# Fitting a minibinder to beta-lactoglobulin

On beta-lactoglobulin from the tammar wallaby, Notamacropus eugenii, several loops gather beside the end of a helix. This surface mixes charged side chains and exposed backbone with nonpolar footholds of methionine, proline and tyrosine. A 93-residue minibinder covers it with its second and third helices.

Target sequence: VENIRSKNDLGVEKFVGSWYLREAAKTMEFSIPLFDMDIKEVNLTPEGNLELVLLEKADRCVEKKLLLKKTQKPTEFEIYISSESASYTFSVMETDYDSYFLFCLYNISDREKMACAHYVRRIEENKGMNEFKKILRTLAMPYTVIEVRTRDMCHV

Starting binder: SLKDFVEKLYKKAKDNVDDEELEDYFQELFKKVEDYVKNAKTEKDKEKYKKAYKLLRQAYYLFGQLIPSEGEKREKIRKQIMDKAEEIIKVLQ

Predicted structure:
């Protein structure tokens, strides 16, 4: 029983590099602006955590860093959001590492505060779209954000 | 009006439009409900629209069950979606 979590879905080093935001969805209660941004860089820390370098649109594109702390579940990470004084779970739902990944973020204490995103390695990539819609239906997650490729946002 | 938009959901479910058309309409309707909540001028209206939002999520969950279903089960779920739309319409009166 010593090796319960070490083999399961743990390819975190394969996430490194950049990802473009293709589409996202959030509940009305979700107010964090995280899902309007491309990921410039995913880095693996020596502790096994993930660091996301995001590009936020303001007057100019600025970098923001977000630390995803590993948990006992290989596909789940914890993020503390100081503006809400609350912890969120970052859950990797599906990925092939090379083309797309899907994740959902939800407040541990308030499941109404939830968002999901579909990221791709290349702007023209469409893998994961059907899987994303299935996740949204399962979670009763409305689309409140249109496809971001048609929006004025920062790109890597 | 928001009531009119929900009546259109009812009609699409009643007319048994294809799943893609219905899903697209759910998404459009969610955007409209959220706008009503954000722009509500009174707390009474805001709570009314929040209740509509929660009921709409229940209808969308039913839609997710509708897609893989067939036969009598599918027809029962379609009717449940119609019932949910009626419930939302009553909230909005």
């Amino acid at each position: 029983v010593e090796n319960i979590r070490s083999k399961n879905d743990l390819g975190v080093e394969k996430f490194v590099g950049s990802w473009y935001l293709r589409e996202a969805a959030k509940t009305m209660e979700f107010s964090i602006p995280l899902f309007d941004m491309d990921i410039k860089e995913v880095n693996l820390t020596p502790e096994g955590n993930l660091e996301l370098v995001l590009l936020e649109k303001a007057d100019r594109c600025v970098e923001k860093k977000l630390l995803l702390k590993k948990t006992q579940k290989p596909t789940e990470f914890e993020i503390y959001i100081s503006s809400e004084s609350a912890s969120y779970t970052f859950s990797v739902m599906e990925t092939d590492y090379d083309s797309y990944f899907l994740f959902c973020l939800y407040n541990i204490s308030d499941r109404e505060k939830m968002a999901c995103a579909h990221y791709v390695r290349r702007i023209e990539e469409n893998k994961g779209m059907n899987e994303f819609k299935k996740i949204l239906r399962t979670l009763a997650m409305p689309y409140t954000v249109i496809e971001v490729r048609t929006r004025d946002m920062c790109h890597v | 009006s928001l009531k009119d938009f929900v009546e259109k959901l009812y009609k699409k479910a009643k007319d048994n439009v294809d799943d893609e058309e219905l899903e697209d309409y759910f998404q459009e309707l969610f955007k409209k409900v959220e706008d009503y909540v954000k722009n509500a001028k009174t707390e009474k209206d805001k709570e009314k629209y929040k209740k509509a939002y929660k009921l709409l999520r229940q209808a969308y969950y039913l839609f997710g069950q509708l897609i893989p279903s067939e036969g009598e089960k599918r027809e029962k779920i379609r009717k449940q979606i119609m019932d949910k739309a009626e419930e939302i319409i009553k909230v909005l009166q």

Each design makes substitutions in the current lead, the best binder so far. All the structures are computed, and every effect is estimated from the modelled interface rather than measured.

## Design 1: Positions 57 and 67

Glutamate in place of Arg57, with serine in place of Ile67, is expected to reduce affinity sharply. In the starting binder, Arg57 forms a salt bridge with the target's Glu112 and hydrogen bonds to the backbone of its Leu139 and Ala140, while Ile67 rests against target Arg137. The variant has no reliable bound arrangement. Charge repulsion from Glu112 is a plausible cause, though the smaller serine may contribute.

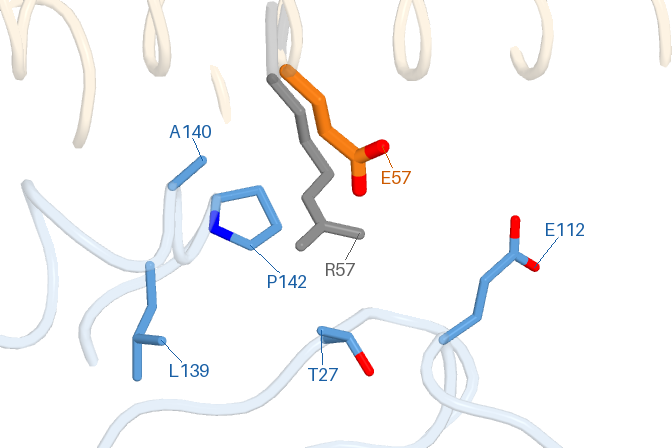
Glutamate in place of Arg57 near target Glu112, Leu139 and Ala140, with the old side chain gray, the new one orange and target residues blue. Throughout, dashed lines are the polar contacts of just the one model drawn; some don't hold up in repeat predictions, and the text doesn't count them.

## Design 2: Positions 53 and 61

Isoleucine in place of Tyr53 and glutamate in place of Tyr61 bring a predicted loss. On helix 3, Tyr53 lies against target Met28 and Pro142 and hydrogen bonds to the Met28 backbone, whereas Tyr61 only grazes the target. Isoleucine's side chain cannot make that bond, which may matter, but the variant's placement is too uncertain to tell.

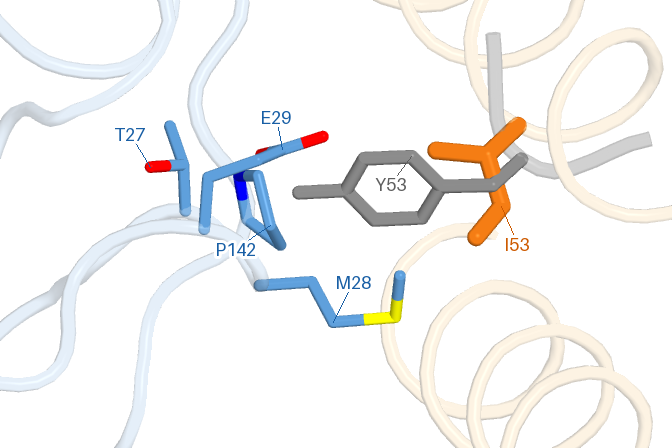
Isoleucine in place of Tyr53, near target Met28 and Pro142.

## Design 3: Positions 27 and 64

With leucine in place of Gln27 and tyrosine in place of Gly64, the predicted loss is large. Gln27, on helix 2, touches target Tyr143 and bonds to its backbone, while Gly64 sits just within reach of target Arg137. No dependable complex emerges. A bulky ring might crowd the space beside glycine, but neither substitution is tested alone.

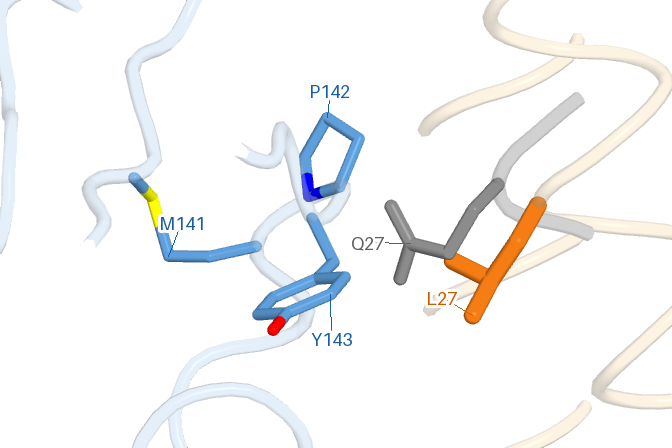
Leucine in place of Gln27, near target Pro142 and Tyr143.

## Design 4: Positions 23 and 30

Leucine in place of Glu23, together with tyrosine in place of Phe30, is expected to reduce affinity. Leu23 still touches target Arg137 but lacks the charge for glutamate's salt bridge. Tyr30 keeps phenylalanine's contact with target Pro142. Elsewhere, binder Tyr61 gains target Ala140, while binder Tyr53 and Tyr60 lose Pro142 and Arg137, respectively. Either the missing charge pair or the shifted packing could be responsible.

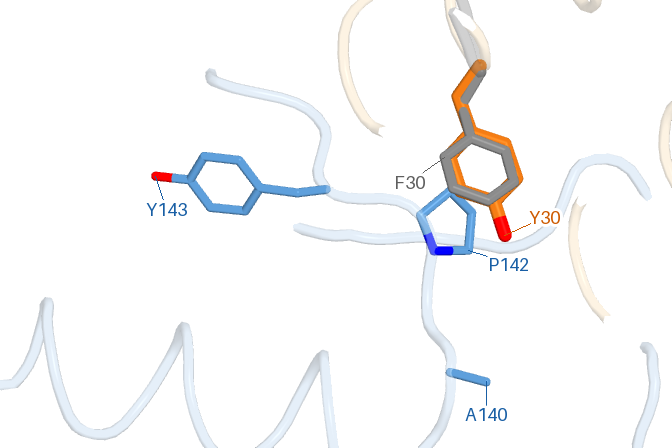
Tyrosine in place of Phe30, near target Ala140, Pro142 and Tyr143.

## Design 5: Position 27

Methionine in place of Gln27 is expected to enhance affinity, and this design becomes the current lead. Glutamine's hydrogen bond to the target's Tyr143 backbone disappears, but methionine lies against both Pro142 and Tyr143. A flexible, nonpolar chain appears to suit these neighboring rings better than an amide does.

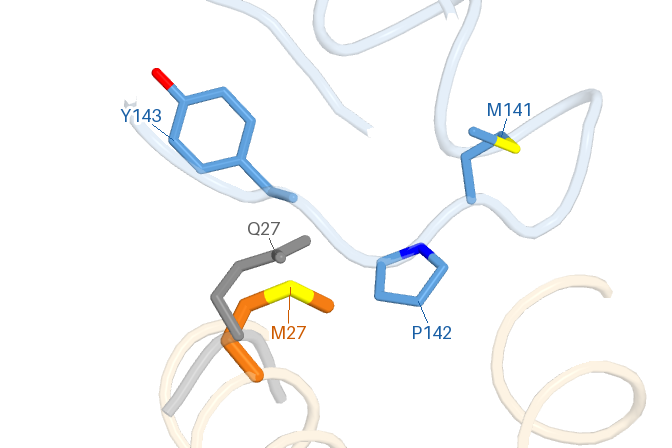
Methionine in place of Gln27, near target Pro142 and Tyr143.

## Design 6: Positions 23 and 50

Leucine in place of Glu23 and alanine in place of Lys50 produce a large predicted loss. The salt bridge to target Arg137 goes, and Leu23 finds no lasting contact. Lys50 skims target Met28 and Glu29, while alanine skims only Met28. Both designs carrying Leu23 have fared poorly, suggesting that the salt bridge matters, though each includes another substitution.

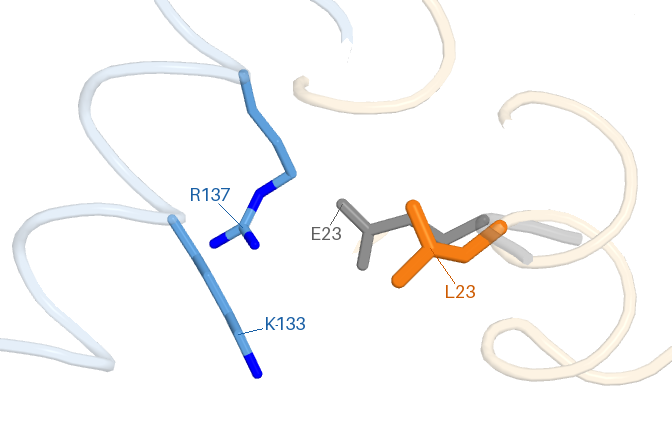
Leucine in place of Glu23, near target Lys133 and Arg137.

## Design 7: Positions 27 and 30

Tyrosine in place of Met27 and asparagine in place of Phe30 leave predicted affinity about level, so the current lead stays. Tyr27 holds target Tyr143 but gives up Pro142, which Asn30 touches as phenylalanine did. Reaching Pro142 from position 27 seems dispensable in this pairing, although the substitutions could be offsetting each other.

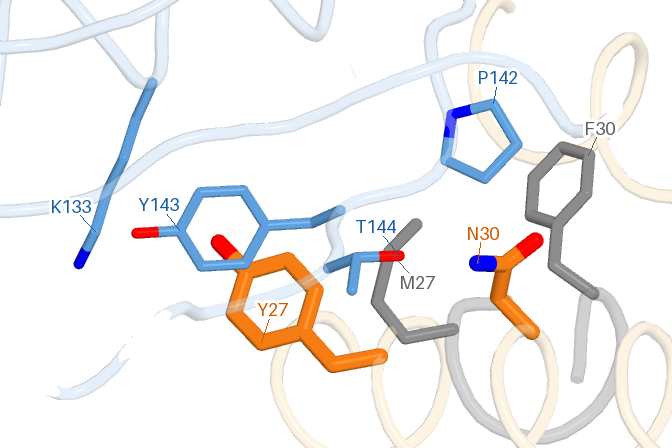
Tyrosine in place of Met27 and asparagine in place of Phe30, near target Pro142 and Tyr143.

## Design 8: Positions 27 and 30

Isoleucine in place of Met27, paired with leucine in place of Phe30, is expected to reduce affinity greatly. The new residues meet target Tyr143 and Pro142, respectively, as in the previous design. Here, however, binder Tyr53 loses its bond to the target's Met28 backbone, and binder Tyr60 loses target Met141. These branched side chains may alter how helix 3 settles onto the surface.

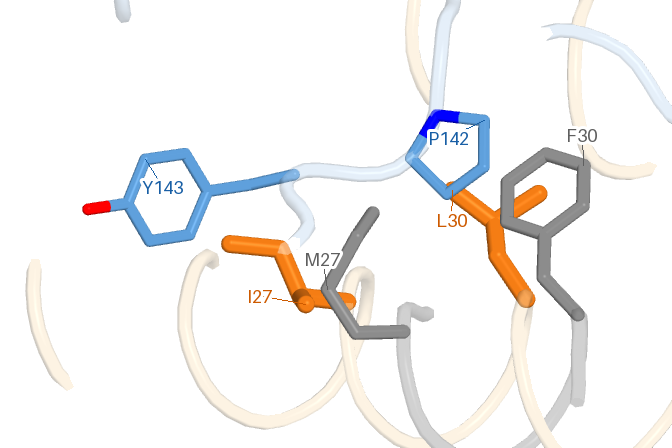
Isoleucine in place of Met27 and leucine in place of Phe30, near target Pro142 and Tyr143.

## Design 9: Position 34

Leucine in place of Glu34 gives a predicted loss. Either side chain reaches from helix 2 to target Met28, and binder Lys50 now leans on Met28 too. Leucine looks like a natural partner for methionine, and the contacts do not explain the result.

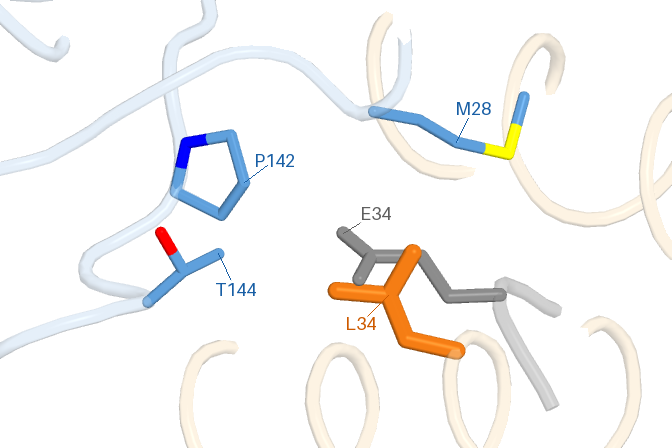
Leucine in place of Glu34, near target Met28, Pro142 and Thr144.

## Design 10: Positions 51 and 68

Glutamate in place of Lys51 and leucine in place of Pro68 yield a predicted gain, and both carry forward. Neither position holds a lasting target contact, before or after. Binder Arg57, however, adds a hydrogen bond to the target's Arg111 backbone and packs against its Glu112. The effect may be indirect: proline disrupts helices, so replacing it could reshape helix 3, although the charge reversal could also contribute.

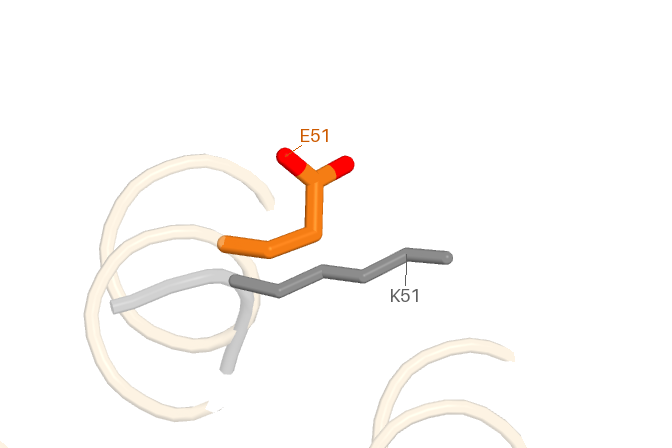
Glutamate in place of Lys51, with no target residue close enough to show.

## Design 11: Positions 37 and 50

Tyrosine in place of Val37 and arginine in place of Lys50 are expected to enhance affinity, and both join the current lead. Tyr37 keeps valine's contact with target Met28 and adds a hydrogen bond to target Glu29. Lys50 by now has a salt bridge to Glu29. Arginine retains it, adds another to target Asp110 and lies against Met28 and Glu29. The larger side chains seem to engage this acidic patch more fully, though their separate contributions are unknown.

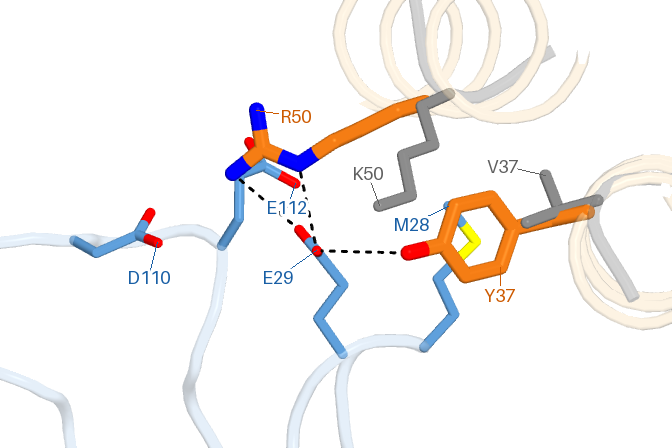
Tyrosine in place of Val37 and arginine in place of Lys50, near target Met28, Glu29 and Asp110.

## Design 12: Positions 53 and 57

Leucine in place of Tyr53 and valine in place of Arg57 lead to a steep predicted loss. In the current lead, both original residues touch target Thr27 and bond to target backbone, and Arg57 also pairs with target Glu112. Nonpolar replacements cannot supply those polar interactions, which probably explains why no convincing binding position is found.

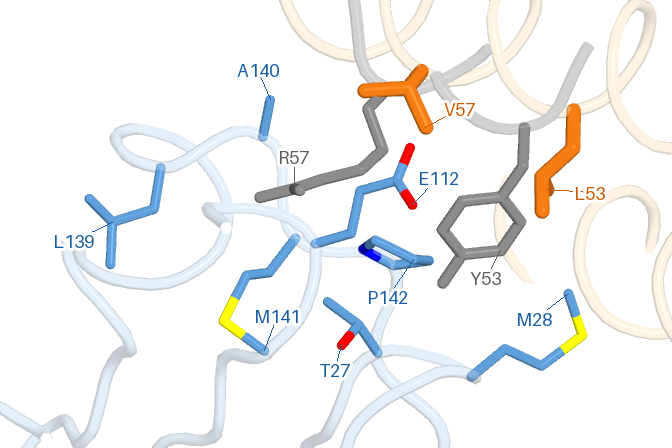
Leucine in place of Tyr53 and valine in place of Arg57, near target Thr27, Met28 and Glu112.

## Design 13: Position 60

Glutamine in place of Tyr60 is expected to reduce affinity substantially. The tyrosine spreads from helix 3 across target Arg137, Ala140 and Met141. Glutamine instead touches and hydrogen bonds to target Tyr143, while binder Met27 loses target Pro142. New packing by binder Glu23 and Arg57 does not compensate, suggesting that the ring's broad coverage is worth more than the added bond.

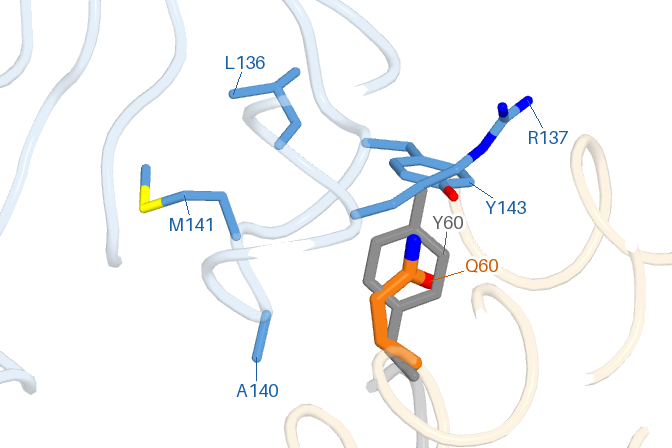
Glutamine in place of Tyr60, near target Arg137, Ala140, Met141 and Tyr143.

## Design 14: Positions 16 and 50

With aspartate in place of Asn16 and lysine in place of Arg50, predicted affinity is essentially unchanged, and neither is kept. Position 16, in a binder loop, makes no lasting target contact either way. Lys50 retains the salt bridge to target Glu29 but loses target Asp110 and Met28, and binder Tyr37 loses its bond to Glu29. Those extra interactions may therefore be less important than design 11 suggests.

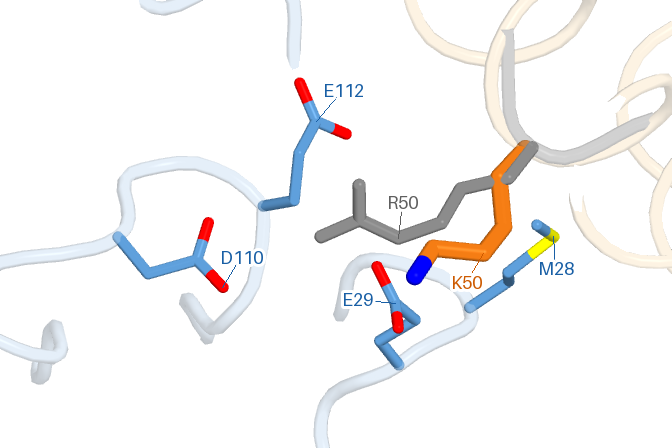
Lysine in place of Arg50, near target Met28, Glu29 and Asp110.

## Design 15: Positions 54 and 61

Asparagine in place of Lys54, with glutamine in place of Tyr61, results in a predicted loss. Position 54 still touches target Glu112 and position 61 remains peripheral, but binder Arg57 no longer packs against Glu112. Removing a positive charge beside that acid may hurt. So may removing Tyr61, which design 2 also replaces.

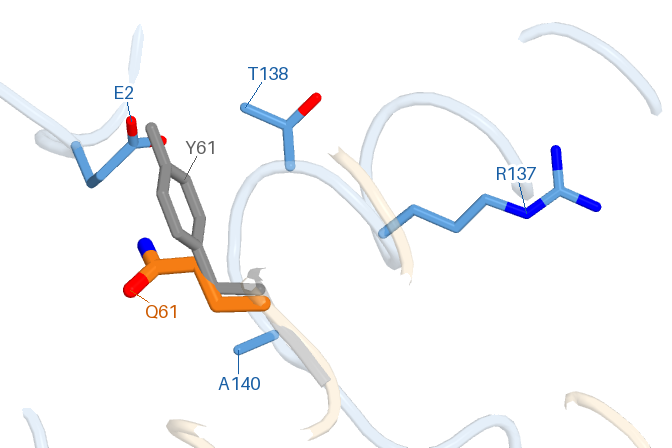
Glutamine in place of Tyr61, near target Arg137, Thr138 and Ala140.

## Design 16: Positions 30 and 57

Methionine in place of Phe30 and threonine in place of Arg57 are expected to reduce affinity severely. The variant cannot be placed reliably, so whether Met30 preserves the contact with target Pro142 is unknown. Short, uncharged threonine is unlikely to reproduce arginine's links to target Glu112 and the surrounding backbone.

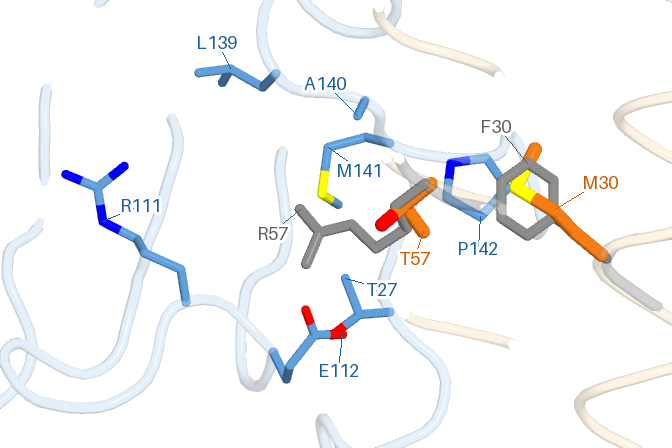
Methionine in place of Phe30 and threonine in place of Arg57, overlaid on the earlier design's pose near target Glu112, Ala140 and Pro142.

## What this target wants

Design 11 is the best overall, with a confidently modelled interface and a large predicted gain over the start. It carries the new residues Met27, Tyr37, Arg50, Glu51 and Leu68.

Final binder: SLKDFVEKLYKKAKDNVDDEELEDYFMELFKKVEDYYKNAKTEKDKEKYREAYKLLRQAYYLFGQLILSEGEKREKIRKQIMDKAEEIIKVLQ

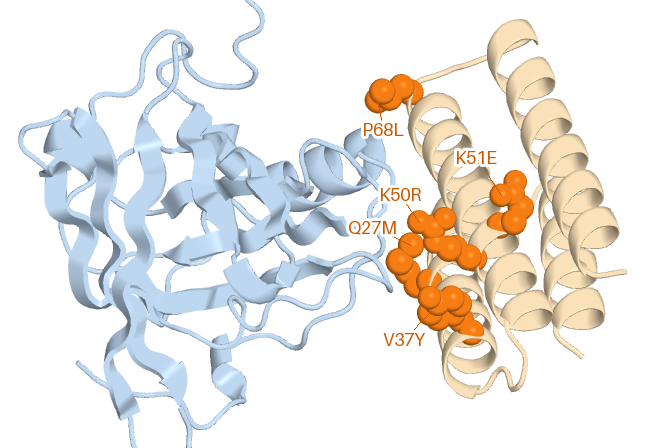
The final complex, with the target pale blue, the binder pale orange and side chains that differ from the start as orange spheres.

On binder helix 3, the predictions favor arginine at 57 to reach target Glu112 and nearby backbone, tyrosine at 53 to bond to the target's Met28 backbone, and tyrosine at 60 to cover target Arg137, Ala140 and Met141. Only Tyr60 is tested alone, but every design replacing Arg57 shows a large predicted loss. A positive side chain at 50 suits target Glu29, and Glu51 with Leu68 appears to help indirectly.

On helix 2, they favor glutamate at 23 opposite target Arg137, methionine at 27 against target Pro142 and Tyr143, and glutamate at 34 beside target Met28. Tyrosine at 37 is favored alongside arginine or lysine at 50, and Tyr27 with Asn30 is a comparable alternative to Met27 with Phe30.

The predictions argue against stripping charge from the interface, shrinking the helix 3 anchors, or pairing branched aliphatic residues at 27 and 30. Adding hydrophobicity alone is no dependable route to a predicted gain on this surface.